A minibinder for the protein-export protein SecB

The binder covered a patch of bacterial SecB where exposed helix faces meet an extended loop near the N-terminus, mixing nonpolar side chains with charged ones. All structures here came from modelling, and effects on binding were predicted by scoring those modelled interfaces, not measured.

Target sequence: MNDSIPPIVADPNSVTPSNLPVMVHAQYVKDASFENPGAPQSLKGGQDQPKMDVNITLDAKPLEDPQVKSLYEVSIRLSARAFRGDQTIYIAEILYGVAVSMPNVAEEHHHPLLLVEMPKLAFPFARKVLADLIQDGGYPPLLLGPVDFAAMYLERFAKKDPEAATKQA

Starting binder: PSQEEWQKAQEQMRELFELARRIRAARKNGDPAVGELEKEYERRAKELKEVAKKFAESGYKPVASMISLYLILLKIMLEQ

A model of the two together, with the target as the first chain:
Amino acid sequence: MNDSIPPIVADPNSVTPSNLPVMVHAQYVKDASFENPGAPQSLKGGQDQPKMDVNITLDAKPLEDPQVKSLYEVSIRLSARAFRGDQTIYIAEILYGVAVSMPNVAEEHHHPLLLVEMPKLAFPFARKVLADLIQDGGYPPLLLGPVDFAAMYLERFAKKDPEAATKQA
Amino acid sequence: PSQEEWQKAQEQMRELFELARRIRAARKNGDPAVGELEKEYERRAKELKEVAKKFAESGYKPVASMISLYLILLKIMLEQ
Repeated sequence: MNDSIPPIVADPNSVTPSNLPVMVHAQYVKDASFENPGAPQSLKGGQDQPKMDVNITLDAKPLEDPQVKSLYEVSIRLSARAFRGDQTIYIAEILYGVAVSMPNVAEEHHHPLLLVEMPKLAFPFARKVLADLIQDGGYPPLLLGPVDFAAMYLERFAKKDPEAATKQA
Repeated sequence: PSQEEWQKAQEQMRELFELARRIRAARKNGDPAVGELEKEYERRAKELKEVAKKFAESGYKPVASMISLYLILLKIMLEQ
């Protein structure tokens, strides 16, 4: 065993149990786009590393199917814009979908399962698709770091239940 | 909820996950300590259920749902 490998910093998602109570029916790219407006000049060496704007958007929608109950599509939209000053180098965006059902999960748990736990499992695949797209555009692949999906969930949804808020206001 | 309250709950969840891993290892190895580990797991799981209940009663149902789901996932892990 090679002892020179540095310790791995804990991924905020590393404590997720690996066996989710879901059935995954399909995974797919719903949309992919790449814009390379300054090519070929933007590909020349000897330039500063571009800066990156990255945006991640999660969604879940119910799907109707006569044979499958509790069917949803979880989607991850990944957008990356590379730039130098005011010059856009590239814009890459993908929308990645997972069709999933959870027939043995009580409805009260569906929301966090779809918007925290499913993104934890799907994100590595979605980020590889984005990295491959950027590489096909002639640029080094963008290696997105770990994402704290629980924190994203709380930021988006953790405001108080309106019914309970009347106790404090 | 406050970031501090959520951070405390996350640490309880992390500790319970680690205990679940120890239980699985103890079962695989025939470790006689497994019974004590399982009792401690049940105690901590009950505590975390009360944490989720308090979040729900304070109007933080999404946080409570997330904690409750985690407990279900751990139970599934231990049953396999």

The 80-residue binder had three helices. Helix 3 initially made most of the contact, lying against SecB's helices around P112 and L154, while helix 1 reached SecB V15 and L154. Every edit below was made in the binder, starting from the best design so far.

1. The first variant combined F17->I, S58->Y and M66->Y, and predicted affinity was essentially unchanged. In helix 1, I17 kept the contact with SecB V15, and in helix 2, Y58 only grazed SecB K160. In helix 3, Y66 retained SecB A150, Y153 and L154 but lost P112. Nonpolar contacts appeared elsewhere, while binder Q80 lost its hydrogen bond to SecB N19. These changes may have cancelled out, and the starting design was kept.

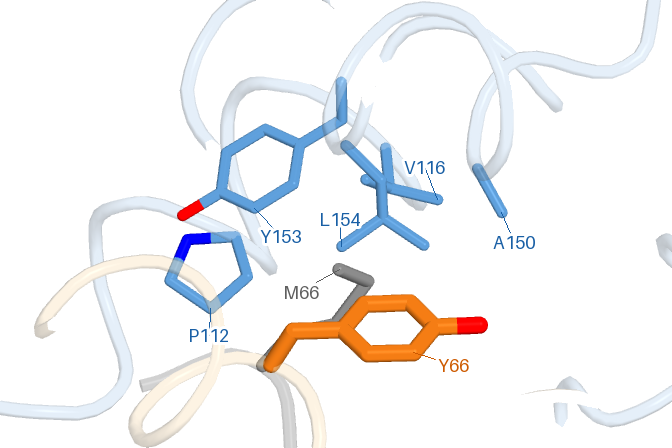
M66->Y beside SecB P112, V116, A150, Y153 and L154, with the old side chain gray, the new one orange and target residues blue. Each close-up shows one of several predicted models, with close polar atoms joined by dashes; the description keeps to bonds found in a majority of the models.

2. M66->L increased predicted affinity. Methionine had touched SecB P112, A150, Y153 and L154; with the binder repositioned, leucine kept Y153 and L154 and reached V116. A compact, less flexible hydrocarbon side chain probably suited this nonpolar patch. This variant became the best design so far.

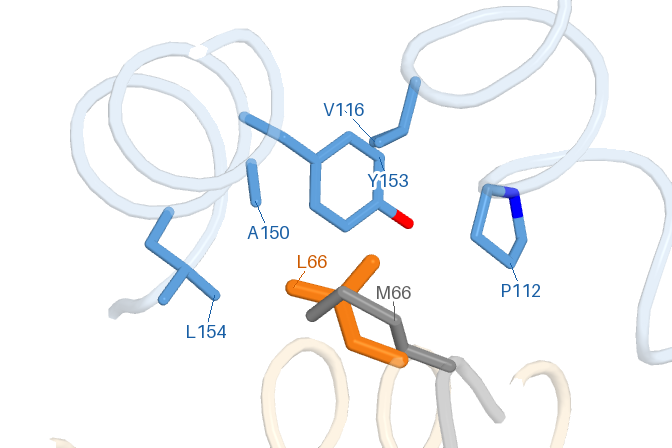
M66->L with SecB P112, V116, A150, Y153 and L154.

3. L66->Q brought a large predicted loss. Leucine had rested against SecB V116, Y153 and L154, whereas the glutamine variant could not be placed reliably. Burying a polar amide among those side chains would probably cost it hydrogen bonds to water with little in return.

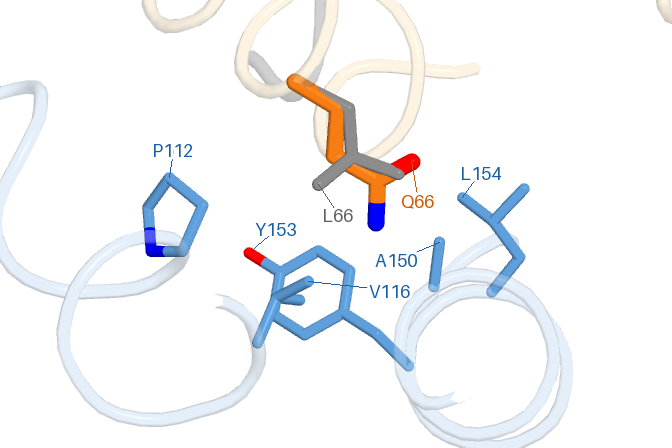
L66->Q overlaid on the earlier design's pose, near SecB V116, Y153 and L154.

4. With R14->E, L66->Q and I76->K together, the variant was far inferior by the score, and its binding mode was uncertain. R14 in helix 1 had made no consistent target contact, while I76 in helix 3 had offered SecB P21 a nonpolar partner. Because glutamine at 66 had already caused a large loss alone, little could be learned about the two charge edits.

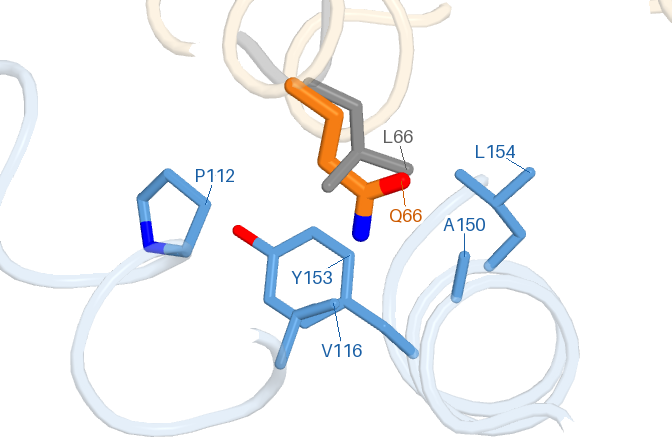
L66->Q from the combined variant, overlaid on the earlier pose by SecB V116, Y153 and L154.

5. Predicted affinity fell steeply with L66->S. The model gave no dependable complex. Small, polar serine presumably could not replace leucine's coverage of SecB V116, Y153 and L154.

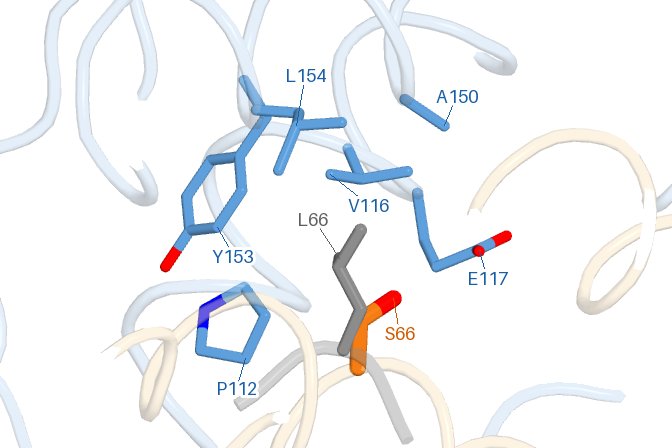
L66->S with SecB P112, V116, E117, A150, Y153 and L154.

6. V63->I produced a large predicted loss. Valine, near the start of helix 3, had touched SecB L154, but the variant's placement was unreliable. The contacts did not explain why one extra carbon mattered so much in this design.

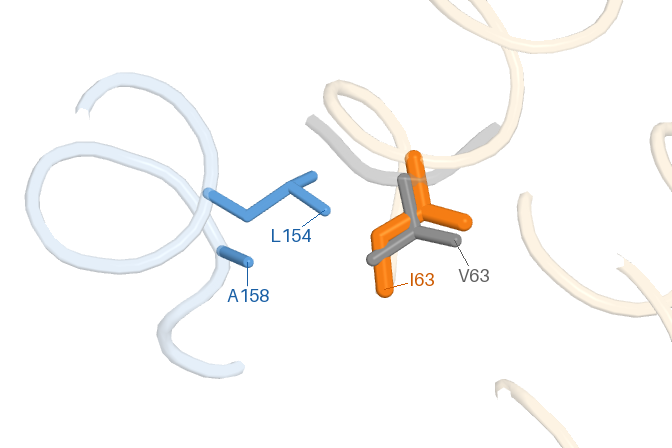
V63->I beside SecB L154 and A158.

7. L66->Y was inferior by the score. The binder moved, and tyrosine kept SecB V116 but exchanged Y153 and L154 for P112 and A150. Binder S65 gained a hydrogen bond to the backbone of SecB E108. Tyrosine had reached Y153 and L154 in the first variant, so the ring could be accommodated, though apparently less well than leucine.

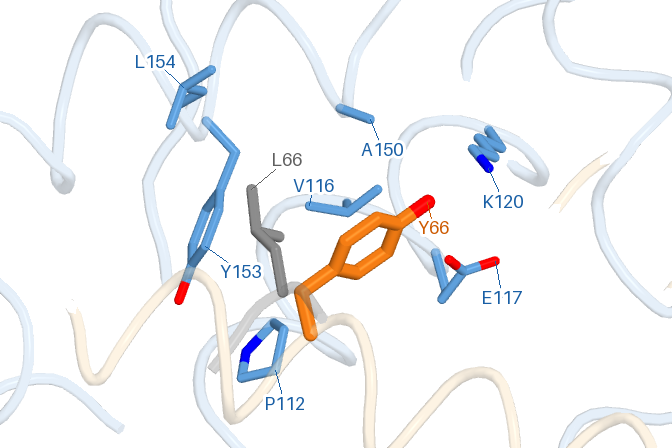
L66->Y among SecB residues including P112, V116, A150, Y153 and L154.

8. L69->F sharply decreased predicted affinity. In the middle of helix 3, leucine had lain against SecB P112 and L113; with phenylalanine, no convincing arrangement emerged. The rigid ring may have been too bulky where the helices met.

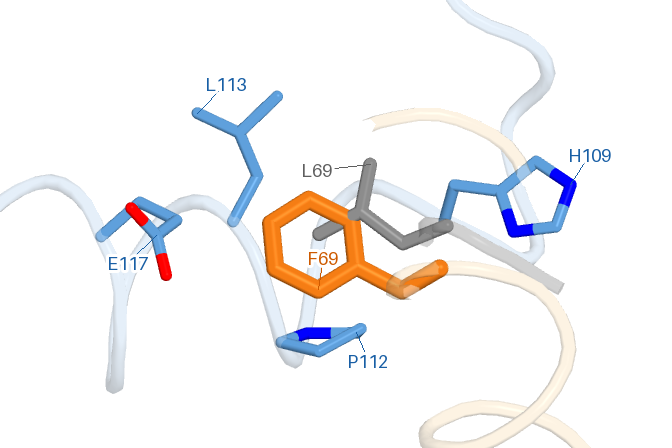
L69->F with SecB H109, P112, L113 and E117.

9. For E57->R, the result was a predicted loss. The glutamate in helix 2 had only brushed SecB A164, and arginine met Q168 after the binder shifted. This contact with SecB's probably flexible tail may have been worth little, but the cause of the loss was unclear.

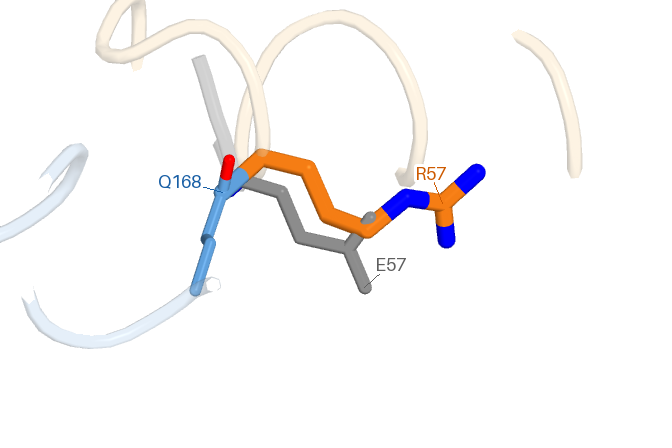
E57->R beside SecB Q168.

10. Y60->W left the variant far inferior by the score. Tyrosine, in the loop before helix 3, had leaned on SecB K160, and the tryptophan variant had no trustworthy placement. Either ring can lie along a lysine's hydrocarbon chain, so the larger size or missing hydroxyl may have mattered.

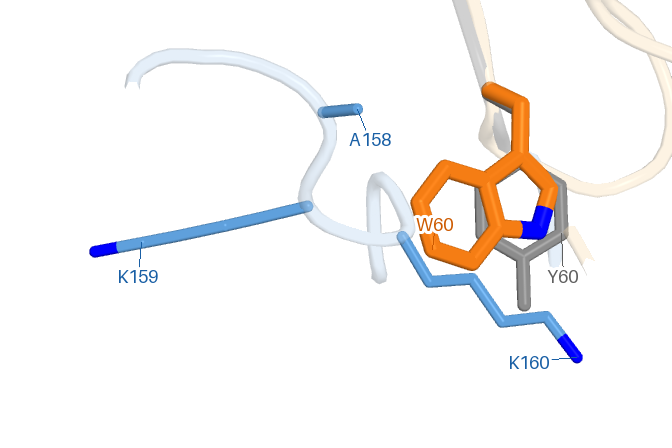
Y60->W overlaid on the earlier pose, near SecB A158, K159 and K160.

11. A large predicted loss followed P62->I. Proline had nestled against SecB Y153, F157 and A158, but the modelled complex now became doubtful. Proline stacks well against aromatic rings and suits the first turn of a helix, and isoleucine may have served neither role.

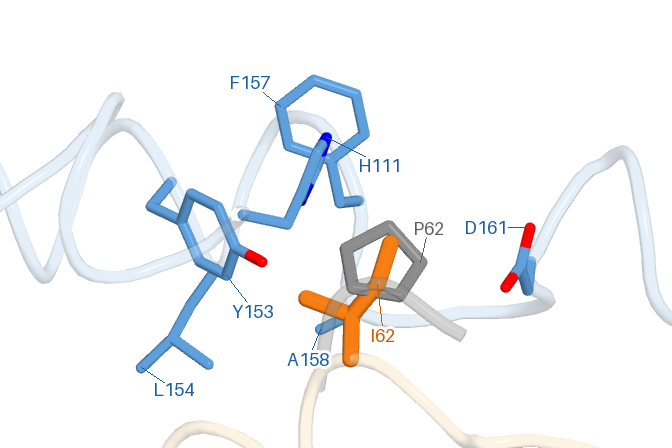
P62->I among SecB residues including Y153, F157 and A158.

12. A56->E decreased predicted affinity. Neither side chain at this helix 2 position made lasting contact with the target. The binder shifted, its Y70 gaining a hydrogen bond to the backbone of SecB V15 and its L74 meeting SecB P17. These contacts did not account for the loss.

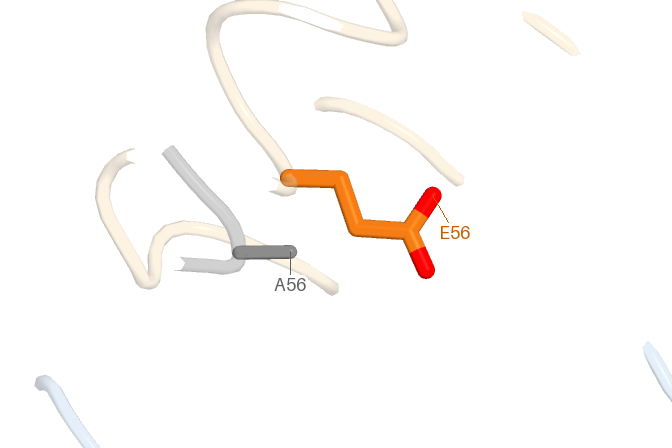
A56->E, with no SecB residue close enough to be drawn.

13. The combination of S58->D, V63->L and L69->V was far inferior by the score, with no reliable binding mode. S58 had skimmed SecB K160, V63 had touched SecB L154, and L69 had covered SecB P112 and L113. Reshaping the nonpolar face of helix 3 may have spoiled its fit, but no single edit could be blamed.

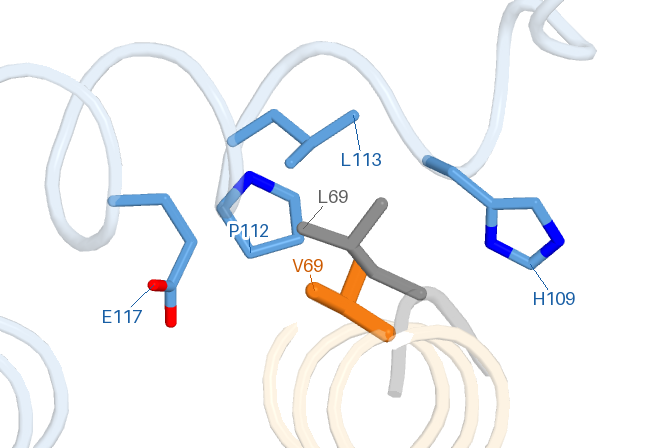
L69->V with SecB H109, P112, L113 and E117.

14. P1->A gave a predicted gain. The binder's N-terminal proline had only grazed SecB A158, and alanine made no consistent target contact. The binder settled differently, but the contacts offered no clear reason for the gain. The edit joined L66 in the best design so far.

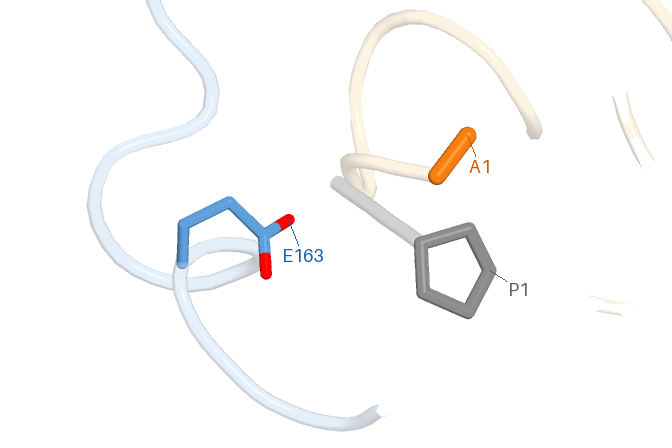
P1->A near SecB E163, with the old binder overlaid on the new pose.

15. With Q10->H, predicted affinity decreased. Glutamine in helix 1 had lacked a regular target partner, and histidine only brushed SecB P12 and V15. The binder moved, and its Y70 gained hydrogen bonds to SecB E117 and K120, yet these additions did not improve the design.

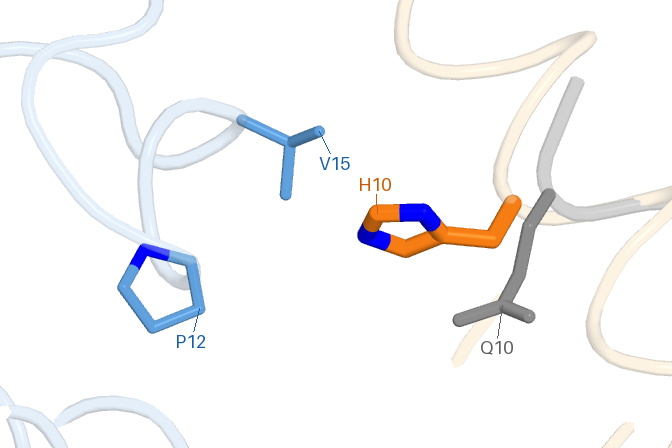
Q10->H beside SecB P12 and V15.

16. Together, Q10->H, V63->I and L74->F increased predicted affinity. In the shifted complex, H10 lay against SecB V9 and V15, and I63 kept valine's contact with SecB L154. In helix 3, F74 extended leucine's contact with SecB P17 to include V15. Binder F17 gained SecB S14 and T16, and binder Y70 hydrogen-bonded to SecB E117, which binder L73 no longer touched. The rings plausibly enclosed SecB's N-terminal loop more fully. H10 and I63 had each brought losses alone and F74 was never tested alone, so the gain belonged to the combination. All three edits were carried forward.

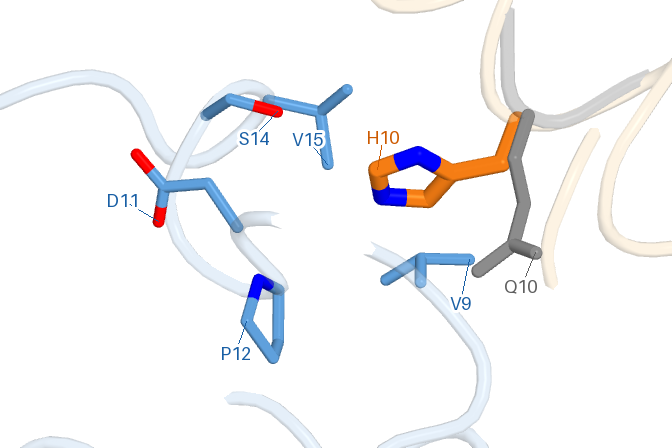
Q10->H near SecB V9, D11, P12, S14 and V15, with the old binder overlaid on the new pose.

17. F17->Q caused a large predicted loss. Phenylalanine had spread across SecB S14, V15, T16 and P17, whereas glutamine offered only a hydrogen bond to the T16 backbone. Isoleucine had been tolerated here in the first variant, suggesting that nonpolar coverage mattered, whether or not it came from a ring.

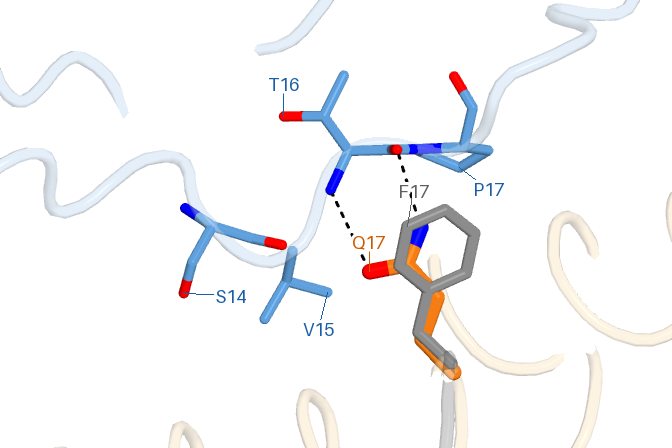
F17->Q with SecB S14, V15, T16 and P17.

The best design overall was variant 16, carrying P1->A, Q10->H, V63->I, M66->L and L74->F. It was far superior to the start by the score, and its interface was modelled with confidence.

Final binder: ASQEEWQKAHEQMRELFELARRIRAARKNGDPAVGELEKEYERRAKELKEVAKKFAESGYKPIASLISLYLILFKIMLEQ

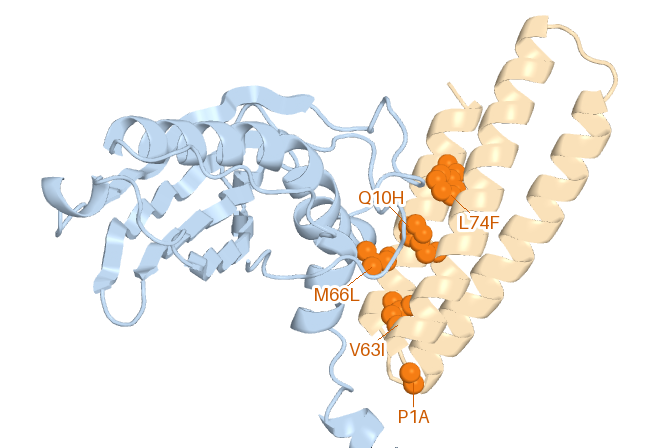
The final complex, with SecB pale blue, the binder pale orange and side chains that differ from the start as orange spheres.

Against SecB's helices, the predictions favored a closely fitted nonpolar face on binder helix 3. Its anchors were leucine at 66 against SecB V116, A150, Y153 and L154, leucine at 69 against SecB P112 and L113, and proline at 62 against SecB Y153 and F157. Just before that helix, tyrosine at 60 suited SecB K160.

Along SecB's N-terminal loop, the predictions favored broad nonpolar coverage, supplied by binder F17, L73, F74 and I76 around SecB V15, P17, L20 and P21. Binder Y70 bridged the two regions, touching SecB V15 and hydrogen-bonding to E117 and K120. Histidine at 10 and isoleucine at 63 were favored only together with phenylalanine at 74.

The predictions argued against small or amide-bearing polar side chains at binder position 66, glutamine at 17, extra bulk at 60 or 69, and isoleucine at 62. The charge edits tested alone at 56 and 57 were also unfavorable, and new hydrogen bonds did not by themselves ensure a predicted gain.